# Nanobody mutants against a Paraburkholderia unamae toxin

The target is a toxin from Paraburkholderia unamae, or possibly one domain of it.

Target sequence: MDASFVELSLFRVRRPDYLDDEEYRALQNELLVNPAKGDVIKHSGGLRKLRCKDSRRQKGKRGGLRVIYYYYWVGGTQFWMFYIYAKDEMDDLTSHEAKALGVMLDAEIERRIAK

Starting nanobody, numbered sequentially along the chain: QVQLQESGGGLVAAGGSLRLSCAASGNTSGIKIMGWYRQAPGKERELVASIFLRILKYYADSVKGRFTISRDNAKNTVYLAMASLKPEDTAVYYCAALESANGLDAIYSADGYDYWGQGTQVTVSS

Predicted complex (target, then binder):
Amino acid sequence: MDASFVELSLFRVRRPDYLDDEEYRALQNELLVNPAKGDVIKHSGGLRKLRCKDSRRQKGKRGGLRVIYYYYWVGGTQFWMFYIYAKDEMDDLTSHEAKALGVMLDAEIERRIAK
Amino acid sequence: QVQLQESGGGLVAAGGSLRLSCAASGNTSGIKIMGWYRQAPGKERELVASIFLRILKYYADSVKGRFTISRDNAKNTVYLAMASLKPEDTAVYYCAALESANGLDAIYSADGYDYWGQGTQVTVSS
């Protein structure tokens, strides 16, 4: 499977705080095996939420990390990595919030797909 | 037609805490991104933290782990909780807001925001 990872700005600057390079490569490999592994976020226009382990060992918490991504298939698979956070940092999205995030996704896709 | 009013600045000892608030008034329905900037004497203005609605947050490296941005969308108010303050945090802090964004990179924009507050002084003494 030909695939690419497009890191959006918030993911790029936040990711090192949560996953080192080896852990991120492991996450990428999981997505290459199963692009639809993350659960669809309802009302978001196709964003998915993937759970992954928080190996920083700040557990106690049920923690885990959440990665918000979109996979896009046209002539090959693209993963658009949007955001990463620990479970205790953010409440569940409301429908309004999920829709607003989806609108932001659509705008970013249009800006990057020239022509 | 949006006005921003900062509050909560002041003088605090190193290691202390402050909480800044910024209330947006006027025609605020299109405000998607709000943020805090600061400018120390003789330095360029820098982005400290920004937030899309109440969901996506950005922090400058110099404040990560010490500052927390949050937003009450119902009140159109953004907050900056500042802890473990250091003398180098001394600056005028400005609230800024952006109507409609063309993408997530707008969160980083230092000069692309539509509206700016008048600023509130934060002074951290040794």
């Amino acid at each position: 499977m030909d695939a690419s990872f497009v890191e959006l700005s918030l993911f790029r600057v936040r990711r090192p705080d949560y996953l080192d390079d080896e852990e991120y490569r492991a996450l990428q490999n999981e997505l290459l095996v199963n692009p639809a592994k993350g659960d669809v976020i309802k009302h978001s226009g196709g964003l998915r939420k993937l759970r992954c382990k928080d190996s920083r060992r700040q557990k106690g918490k049920r923690g885990g990390l959440r990665v918000i991504y979109y996979y896009y298939w046209v002539g090959g698979t693209q993963f658009w990595m949007f955001y990463i956070y620990a479970k205790d940092e953010m409440d569940d999205l409301t429908s309004h919030e999920a829709k607003a995030l989806g609108v932001m996704l659509d705008a970013e896709i249009e800006r990057r797909i020239a022509k | 037609q949006v006005q921003l009013q900062e509050s909560g600045g002041g003088l605090v000892a190193a290691g202390g805490s402050l909480r800044l608030s910024c209330a947006a008034s006027g025609n605020t329905s299109g405000i998607k991104i709000m943020g805090w900037y600061r400018q120390a004497p003789g330095k360029e203005r820098e982005l400290v933290a920004s937030i899309f609605l109440r969901i996506l947050k950005y922090y400058a490296d110099s404040v990560k782990g010490r500052f927390t941005i949050s937003r009450d969308n119902a009140k159109n108010t953004v907050y900056l909780a500042m802890a473990s303050l250091k003398p180098e945090d001394t600056a005028v802090y400005y609230c800024a807001a952006l109507e409609s964004a063309n993408g997530l990179d707008a969160i980083y924009s230092a000069d692309g925001y539509d509206y700016w507050g008048q600023g509130t002084q934060v002074t951290v003494s040794s």

All structures and binding outcomes here come from prediction, and none has been measured.

Mutant 1. With F52→L and L53→K in CDR2, computed binding goes down relative to the starting nanobody, which remains the baseline. The mutations remove an aromatic ring and add a positive charge, but neither design is placed reliably on the toxin, so contacts cannot explain the loss.

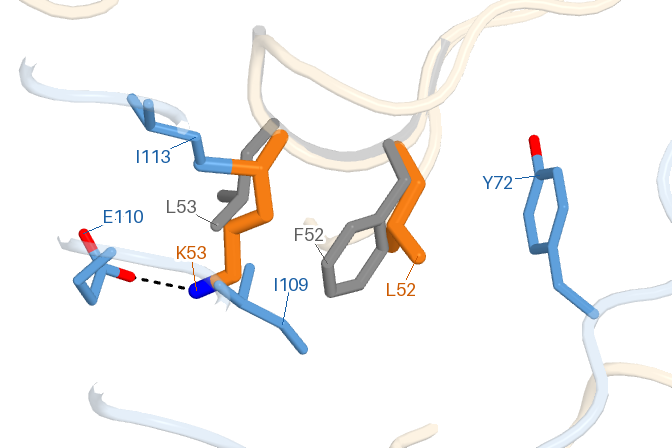
F52→L and L53→K near toxin Y72, I109, E110 and I113, with the old binder laid onto the new pose; old side chains are gray, new ones orange and toxin residues blue. Only one of the repeated predictions is pictured each time, with dashes for its possible hydrogen bonds; the discussion ignores those that don't recur across predictions.

Mutant 2. L56→R in CDR2 and L104→M in CDR3 make the modelled interaction weaker. One leucine becomes charged and the other more flexible, but the pose is still too uncertain to interpret. Both leucines stay.

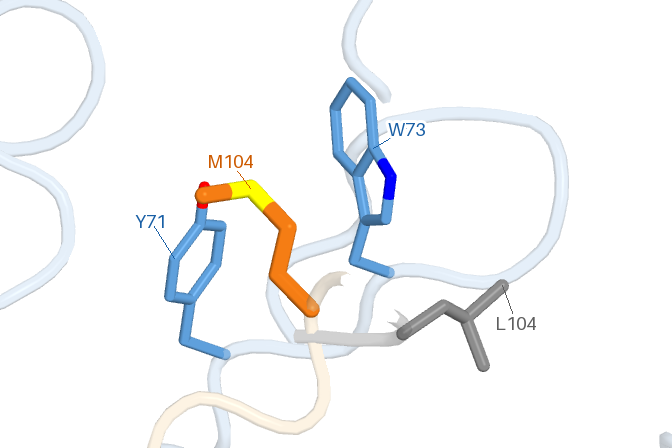
L104→M near toxin Y71 and W73, with the old binder laid onto the new pose.

Mutant 3. The pair R54→Q and L104→R is computed to be unfavorable and is dropped. It shifts a positive charge from CDR2 to CDR3, again without yielding a dependable pose.

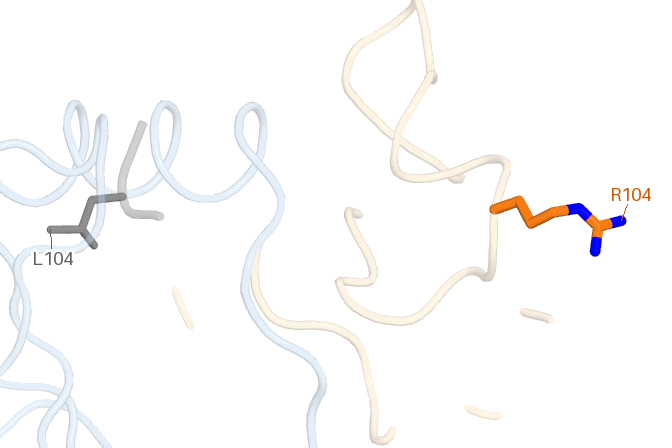
L104→R, with the old binder laid onto the new pose and no toxin residue close enough to draw.

Mutant 4. With D105→E and Y108→F in CDR3, computed binding goes up sharply, and this becomes the baseline. A defined pose emerges: binder E105 hydrogen-bonds to toxin S9, while binder F108 rests against toxin S9, L10 and V13. Glutamate's longer reach and the removal of a hydroxyl beside a nonpolar helix surface could each help, though their effects cannot be separated.

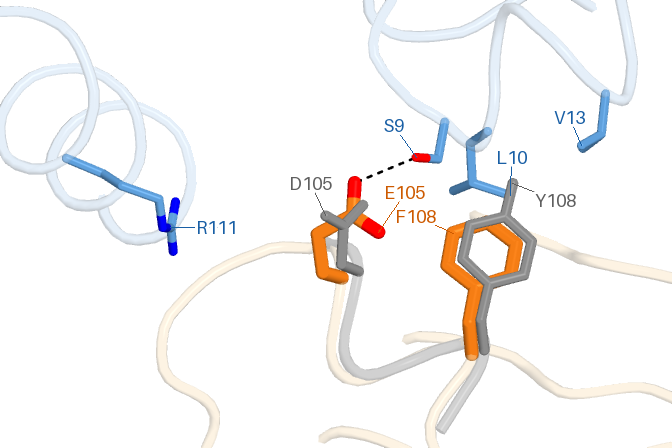
D105→E and Y108→F with toxin S9, L10, V13 and R111.

Mutant 5. After R54→V and Y58→W in CDR2, the modelled interaction gets much weaker, so neither is kept. Valine still touches toxin E97 but cannot form arginine's salt bridge. Tryptophan meets toxin L10 and V13 as tyrosine did, while framework K64 loses its hydrogen bond to the backbone of toxin V13. The lost polar links are a plausible cause.

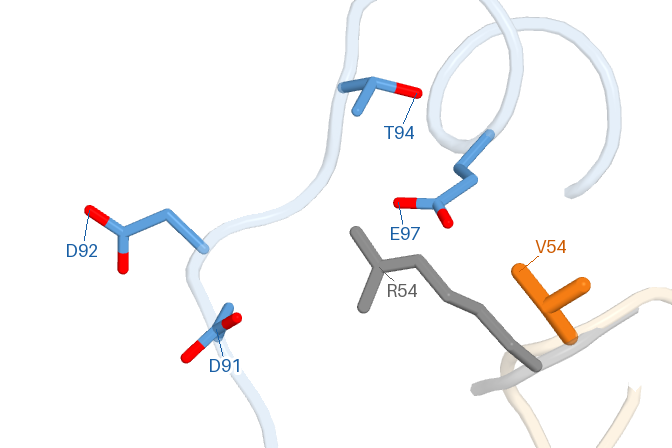
R54→V with toxin D91, D92, T94 and E97.

Mutant 6. F52→K, R54→Y and Y59→F, all in CDR2, are computed to be strongly unfavorable and are discarded. The pose becomes uncertain. In the baseline, binder F52 lies on toxin A100, L101 and M104, a nonpolar patch ill suited to lysine, and binder R54 pairs with toxin E97. Binder Y59 has no persistent contact, so the first two mutations are the likelier causes.

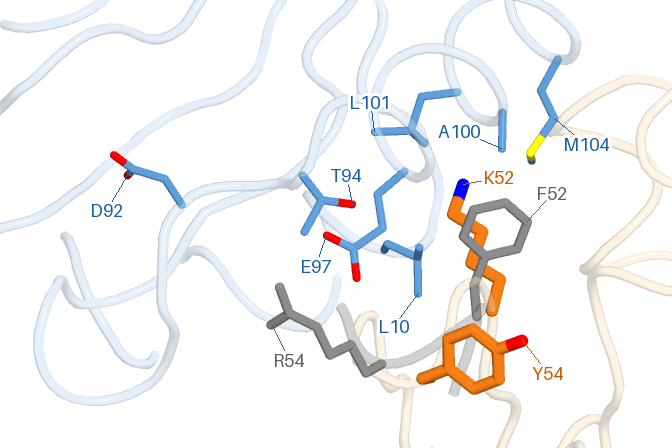
F52→K and R54→Y with toxin L10, D92, T94, E97, A100, L101 and M104.

Mutant 7. Computed binding goes down steeply with I55→Y and Y58→L in CDR2 and N102→A in CDR3, and the baseline stands. No reliable pose survives. Binder I55 sat among toxin M90, L93, E97 and L101, where tyrosine may be too bulky, and leucine may cover toxin L10 and V13 less well than binder Y58. Binder N102 bonded to toxin R111 through backbone, so its side chain's role is unclear.

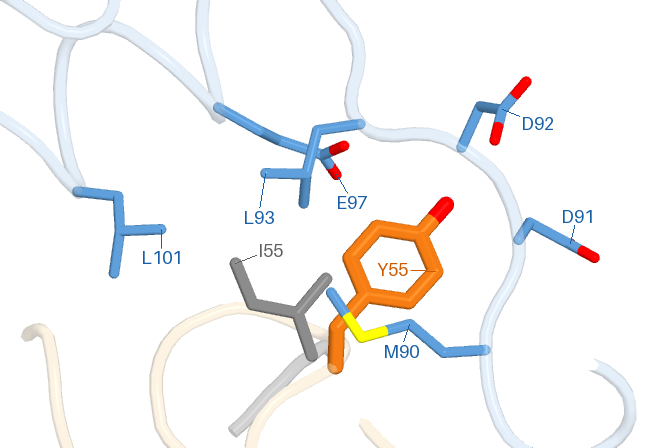
I55→Y with toxin M90, D91, D92, L93, E97 and L101.

Mutant 8. L53→G and F108→L give a weaker modelled interaction and are set aside. Glycine gives up leucine's contact with toxin E97 and may loosen CDR2. Binder L108 reaches only toxin S9, where phenylalanine also covered L10 and V13. Binder L56 gains a contact with toxin M104, apparently too little to compensate.

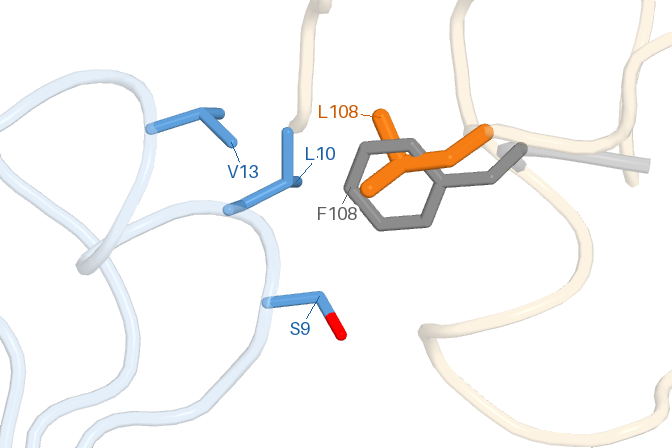
F108→L with toxin S9, L10 and V13.

Mutant 9. The combination F52→N, Y58→N and N102→D is computed to be highly unfavorable, leaving the baseline unchanged. The nanobody no longer settles into a clear position. Small polar amides replace the rings that covered toxin A100, L101 and M104 on one helix and L10 and V13 on another, probably sacrificing hydrophobic burial.

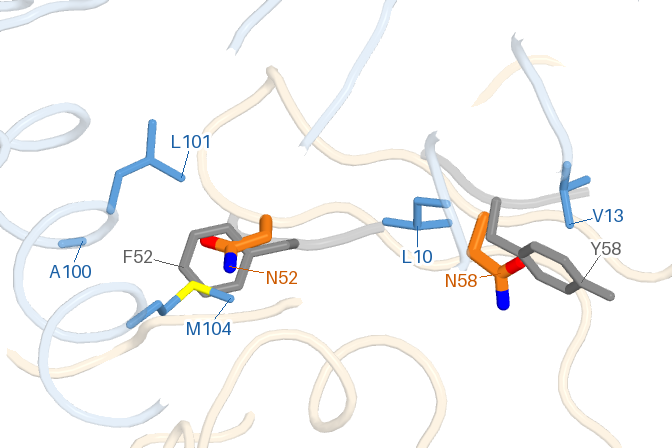
F52→N and Y58→N with toxin L10, V13, A100, L101 and M104.

Mutant 10. With I55→S in CDR2 and G103→S in CDR3, the modelled interaction gets stronger, and both enter the baseline. Binder S55 keeps only toxin M90 from isoleucine's contacts, and binder S103 grazes toxin E108 and R111, much as glycine did. Binder K32 now meets toxin A100 and binder L56 meets toxin M90, but the salt bridge from binder R54 disappears. A smaller residue 55 may let the loop reseat, though the contacts do not clearly explain the gain.

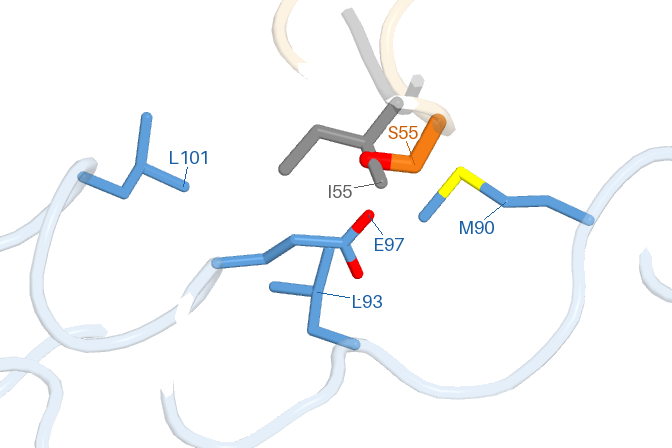
I55→S with toxin M90, L93, E97 and L101.

Mutant 11. N102→T, F108→L and S109→Y in CDR3 send computed binding up, and all three are carried forward. Binder T102 only brushes the toxin, giving up asparagine's contact with toxin A107 and the backbone hydrogen bond to toxin R111. Binder Y109, like serine, has no lasting partner. Binder L108 now covers toxin S9, L10 and V13, so its poorer reach in mutant 8 seems to depend on context. The contacts leave the improvement unexplained.

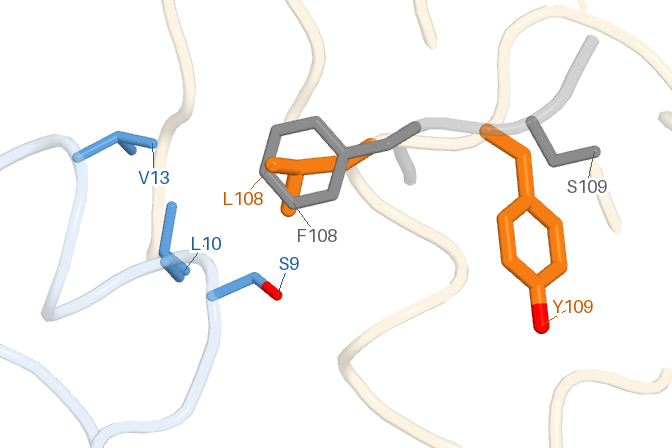
F108→L and S109→Y with toxin S9, L10 and V13.

Mutant 12. The modelled interaction gets far weaker with L104→S and L108→Y, and both are rejected. Binder L104 lay against toxin L10 and M104, whereas serine only skims the surface. Tyrosine adds a hydrogen bond to the backbone of toxin S9 but loses toxin L10. Binder S103 also gains a bond to toxin E108, yet these polar additions seem a poor exchange for uncovering toxin L10.

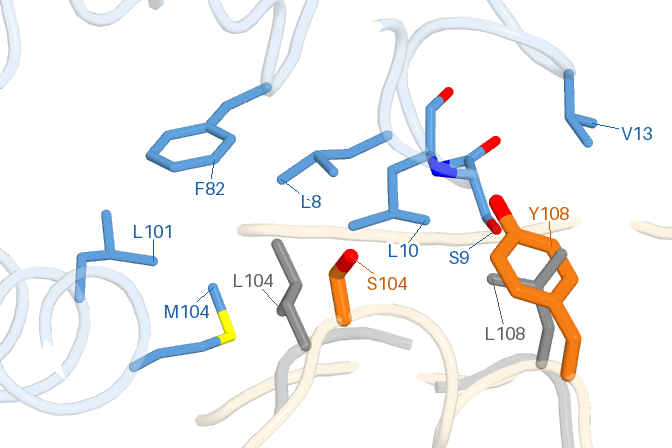
L104→S and L108→Y with toxin L8, S9, L10, V13, F82, L101 and M104.

Mutant 13. With L53→R and S55→H, computed binding goes down markedly, so the baseline holds. Binder L53 touched toxin E97, which might seem to invite arginine, but no trustworthy pose results. Histidine may crowd the space that serine occupies beside toxin M90, although either mutation could be responsible.

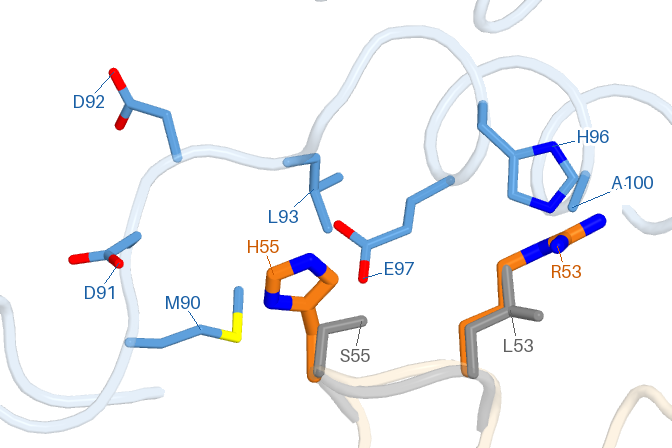
L53→R and S55→H, laid onto the earlier design's pose, with toxin M90, D91, D92, L93, H96, E97 and A100.

Mutant 14. L53→F and L56→M leave the modelled interaction about the same and are not adopted. Binder F53 extends from toxin E97 to H96 and A100. Binder M56 keeps toxin Y83 and L101 and trades L10 for F82 and M90. Neighboring contacts shift too: binder L104 moves from toxin L10 to L8 and F82, and binder E105 loses a hydrogen bond to toxin S9. Gains and losses appear to cancel.

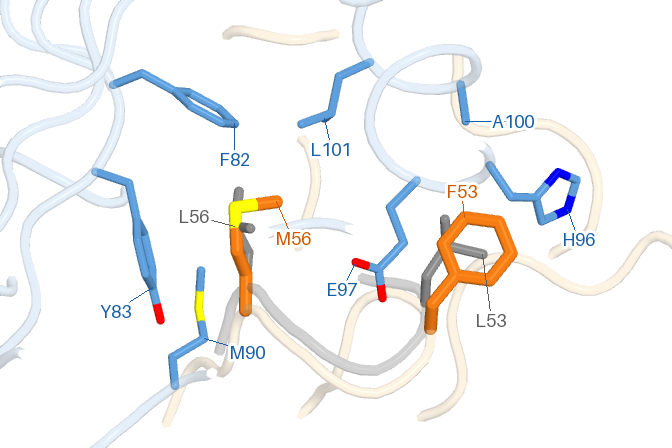
L53→F and L56→M with toxin F82, Y83, M90, H96, E97, A100 and L101.

Mutant 15. F52→Y with E105→D is computed to be very unfavorable, and neither is retained. Tyrosine preserves phenylalanine's contacts and adds a hydrogen bond to the backbone of toxin A100. Aspartate still bonds to toxin S9 but loses glutamate's snug fit and its bond to that residue's backbone. The shorter reach is a likely cost, though burying the tyrosine hydroxyl could also matter.

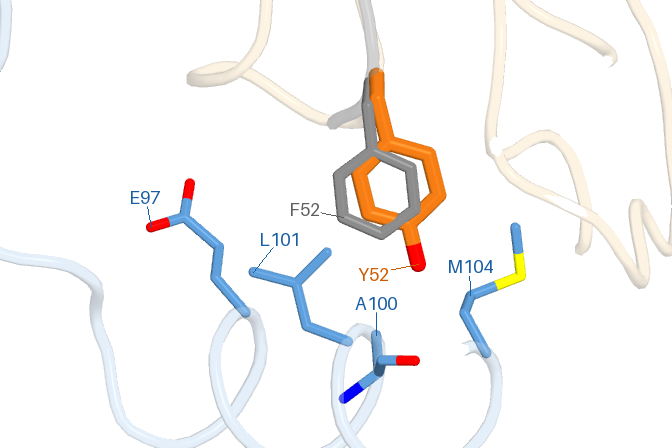
F52→Y with toxin E97, A100, L101 and M104.

Mutant 16. S103→W and E105→V make the modelled interaction much weaker, and the baseline is kept. Serine's hydrogen bond to toxin R111 and glutamate's bonds to toxin S9 vanish, leaving only glancing contacts. Binder L104 also slips off toxin L10, while binder S55 gains a bond to toxin E97. This edge of CDR3 seems to need polar groups.

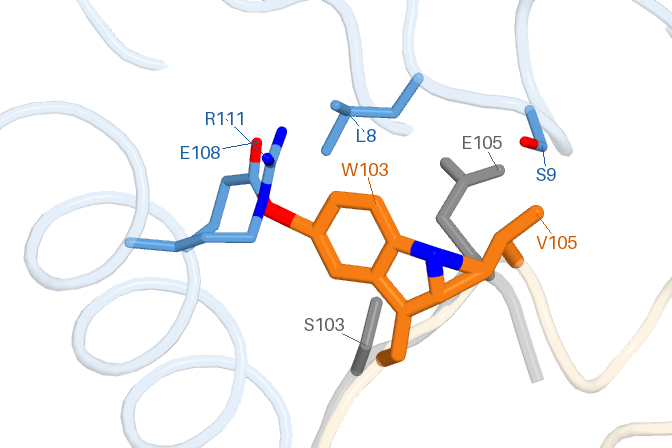
S103→W and E105→V with toxin L8, S9, E108 and R111.

Mutant 17. Computed binding goes far down with L53→A, L56→Y and A101→K, and none is kept. The pose is no longer well defined. Binder L56 fitted among toxin L10, Y83 and L101, perhaps too tight a space for tyrosine. Alanine shortens the side chain facing toxin E97, and lysine places a charge where binder A101 lightly touched toxin M104.

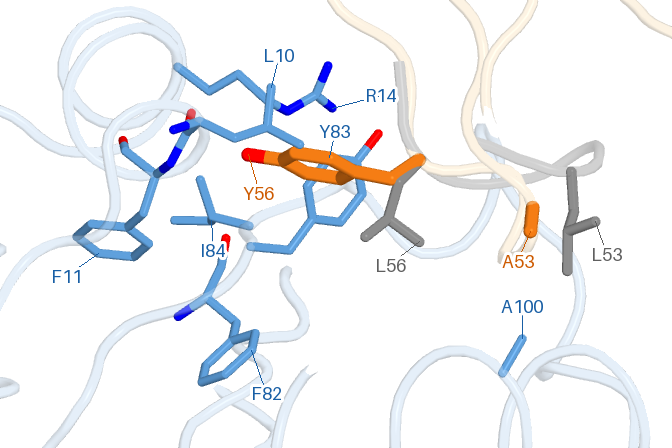
L53→A and L56→Y, laid onto the earlier design's pose, with toxin L10, F11, R14, F82, Y83, I84 and A100.

Mutant 18. L53→D, S55→Y and K57→H in CDR2 are computed to be sharply unfavorable and are left behind. With no dependable pose, the causes can only be inferred. Aspartate may be repelled by toxin E97, and tyrosine again brings bulk near toxin M90. Binder K57 bonded to toxin R14 and Y83 through backbone, links that a distorted loop could lose.

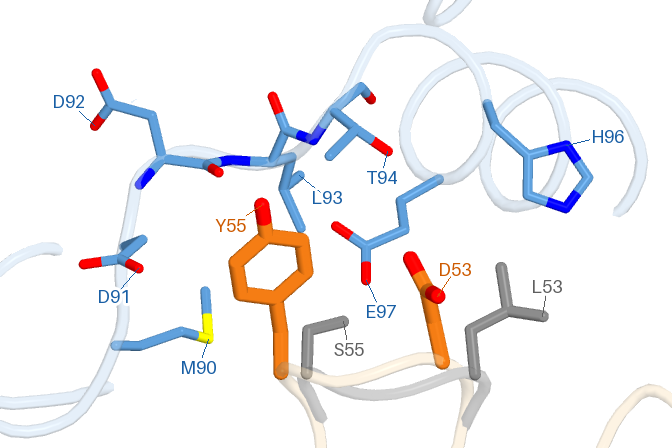
L53→D, S55→Y, laid onto the earlier design's pose, with toxin M90, D91, D92, L93, T94, H96 and E97.

The best design overall is mutant 11, which differs from the start by I55→S, N102→T, G103→S, D105→E, Y108→L and S109→Y. Its computed binding is far stronger than the starting nanobody's, and the interface is predicted with moderate confidence.

Final sequence: QVQLQESGGGLVAAGGSLRLSCAASGNTSGIKIMGWYRQAPGKERELVASIFLRSLKYYADSVKGRFTISRDNAKNTVYLAMASLKPEDTAVYYCAALESATSLEAILYADGYDYWGQGTQVTVSS

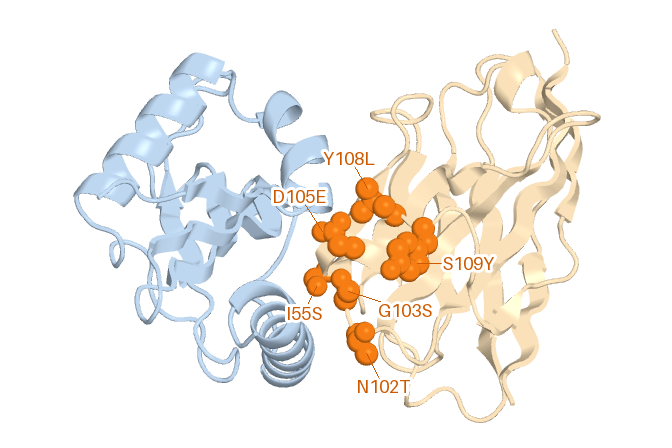
The final complex, with the toxin pale blue, the binder pale orange and side chains that differ from the start as orange spheres.

The predictions favor a hydrophobic center built by CDR2 and CDR3. Binder L56, Y58, L104, I107 and L108 gather around toxin L10, with Y58 and L108 also covering toxin V13, while binder F52 lies on toxin A100, L101 and M104. Leucine or phenylalanine suits binder position 108, and the same pair appears tolerated at 53. Position 55, beside toxin M90, fares best with small serine.

Polar links complete the favored interface: binder E105 to toxin S9, S103 to toxin R111, R54 to toxin E97, and framework K64 to toxin D17 and the V13 backbone. Binder K57 adds backbone bonds to toxin R14 and Y83.

The predictions argue against rings at binder position 55, charged or very small residues at 53, polar replacements at 52, 58 or 104, and a shorter side chain at 105. Extra hydrogen bonds do not appear to repay lost hydrophobic contact. Because every mutant combines mutations, each of these preferences remains an inference.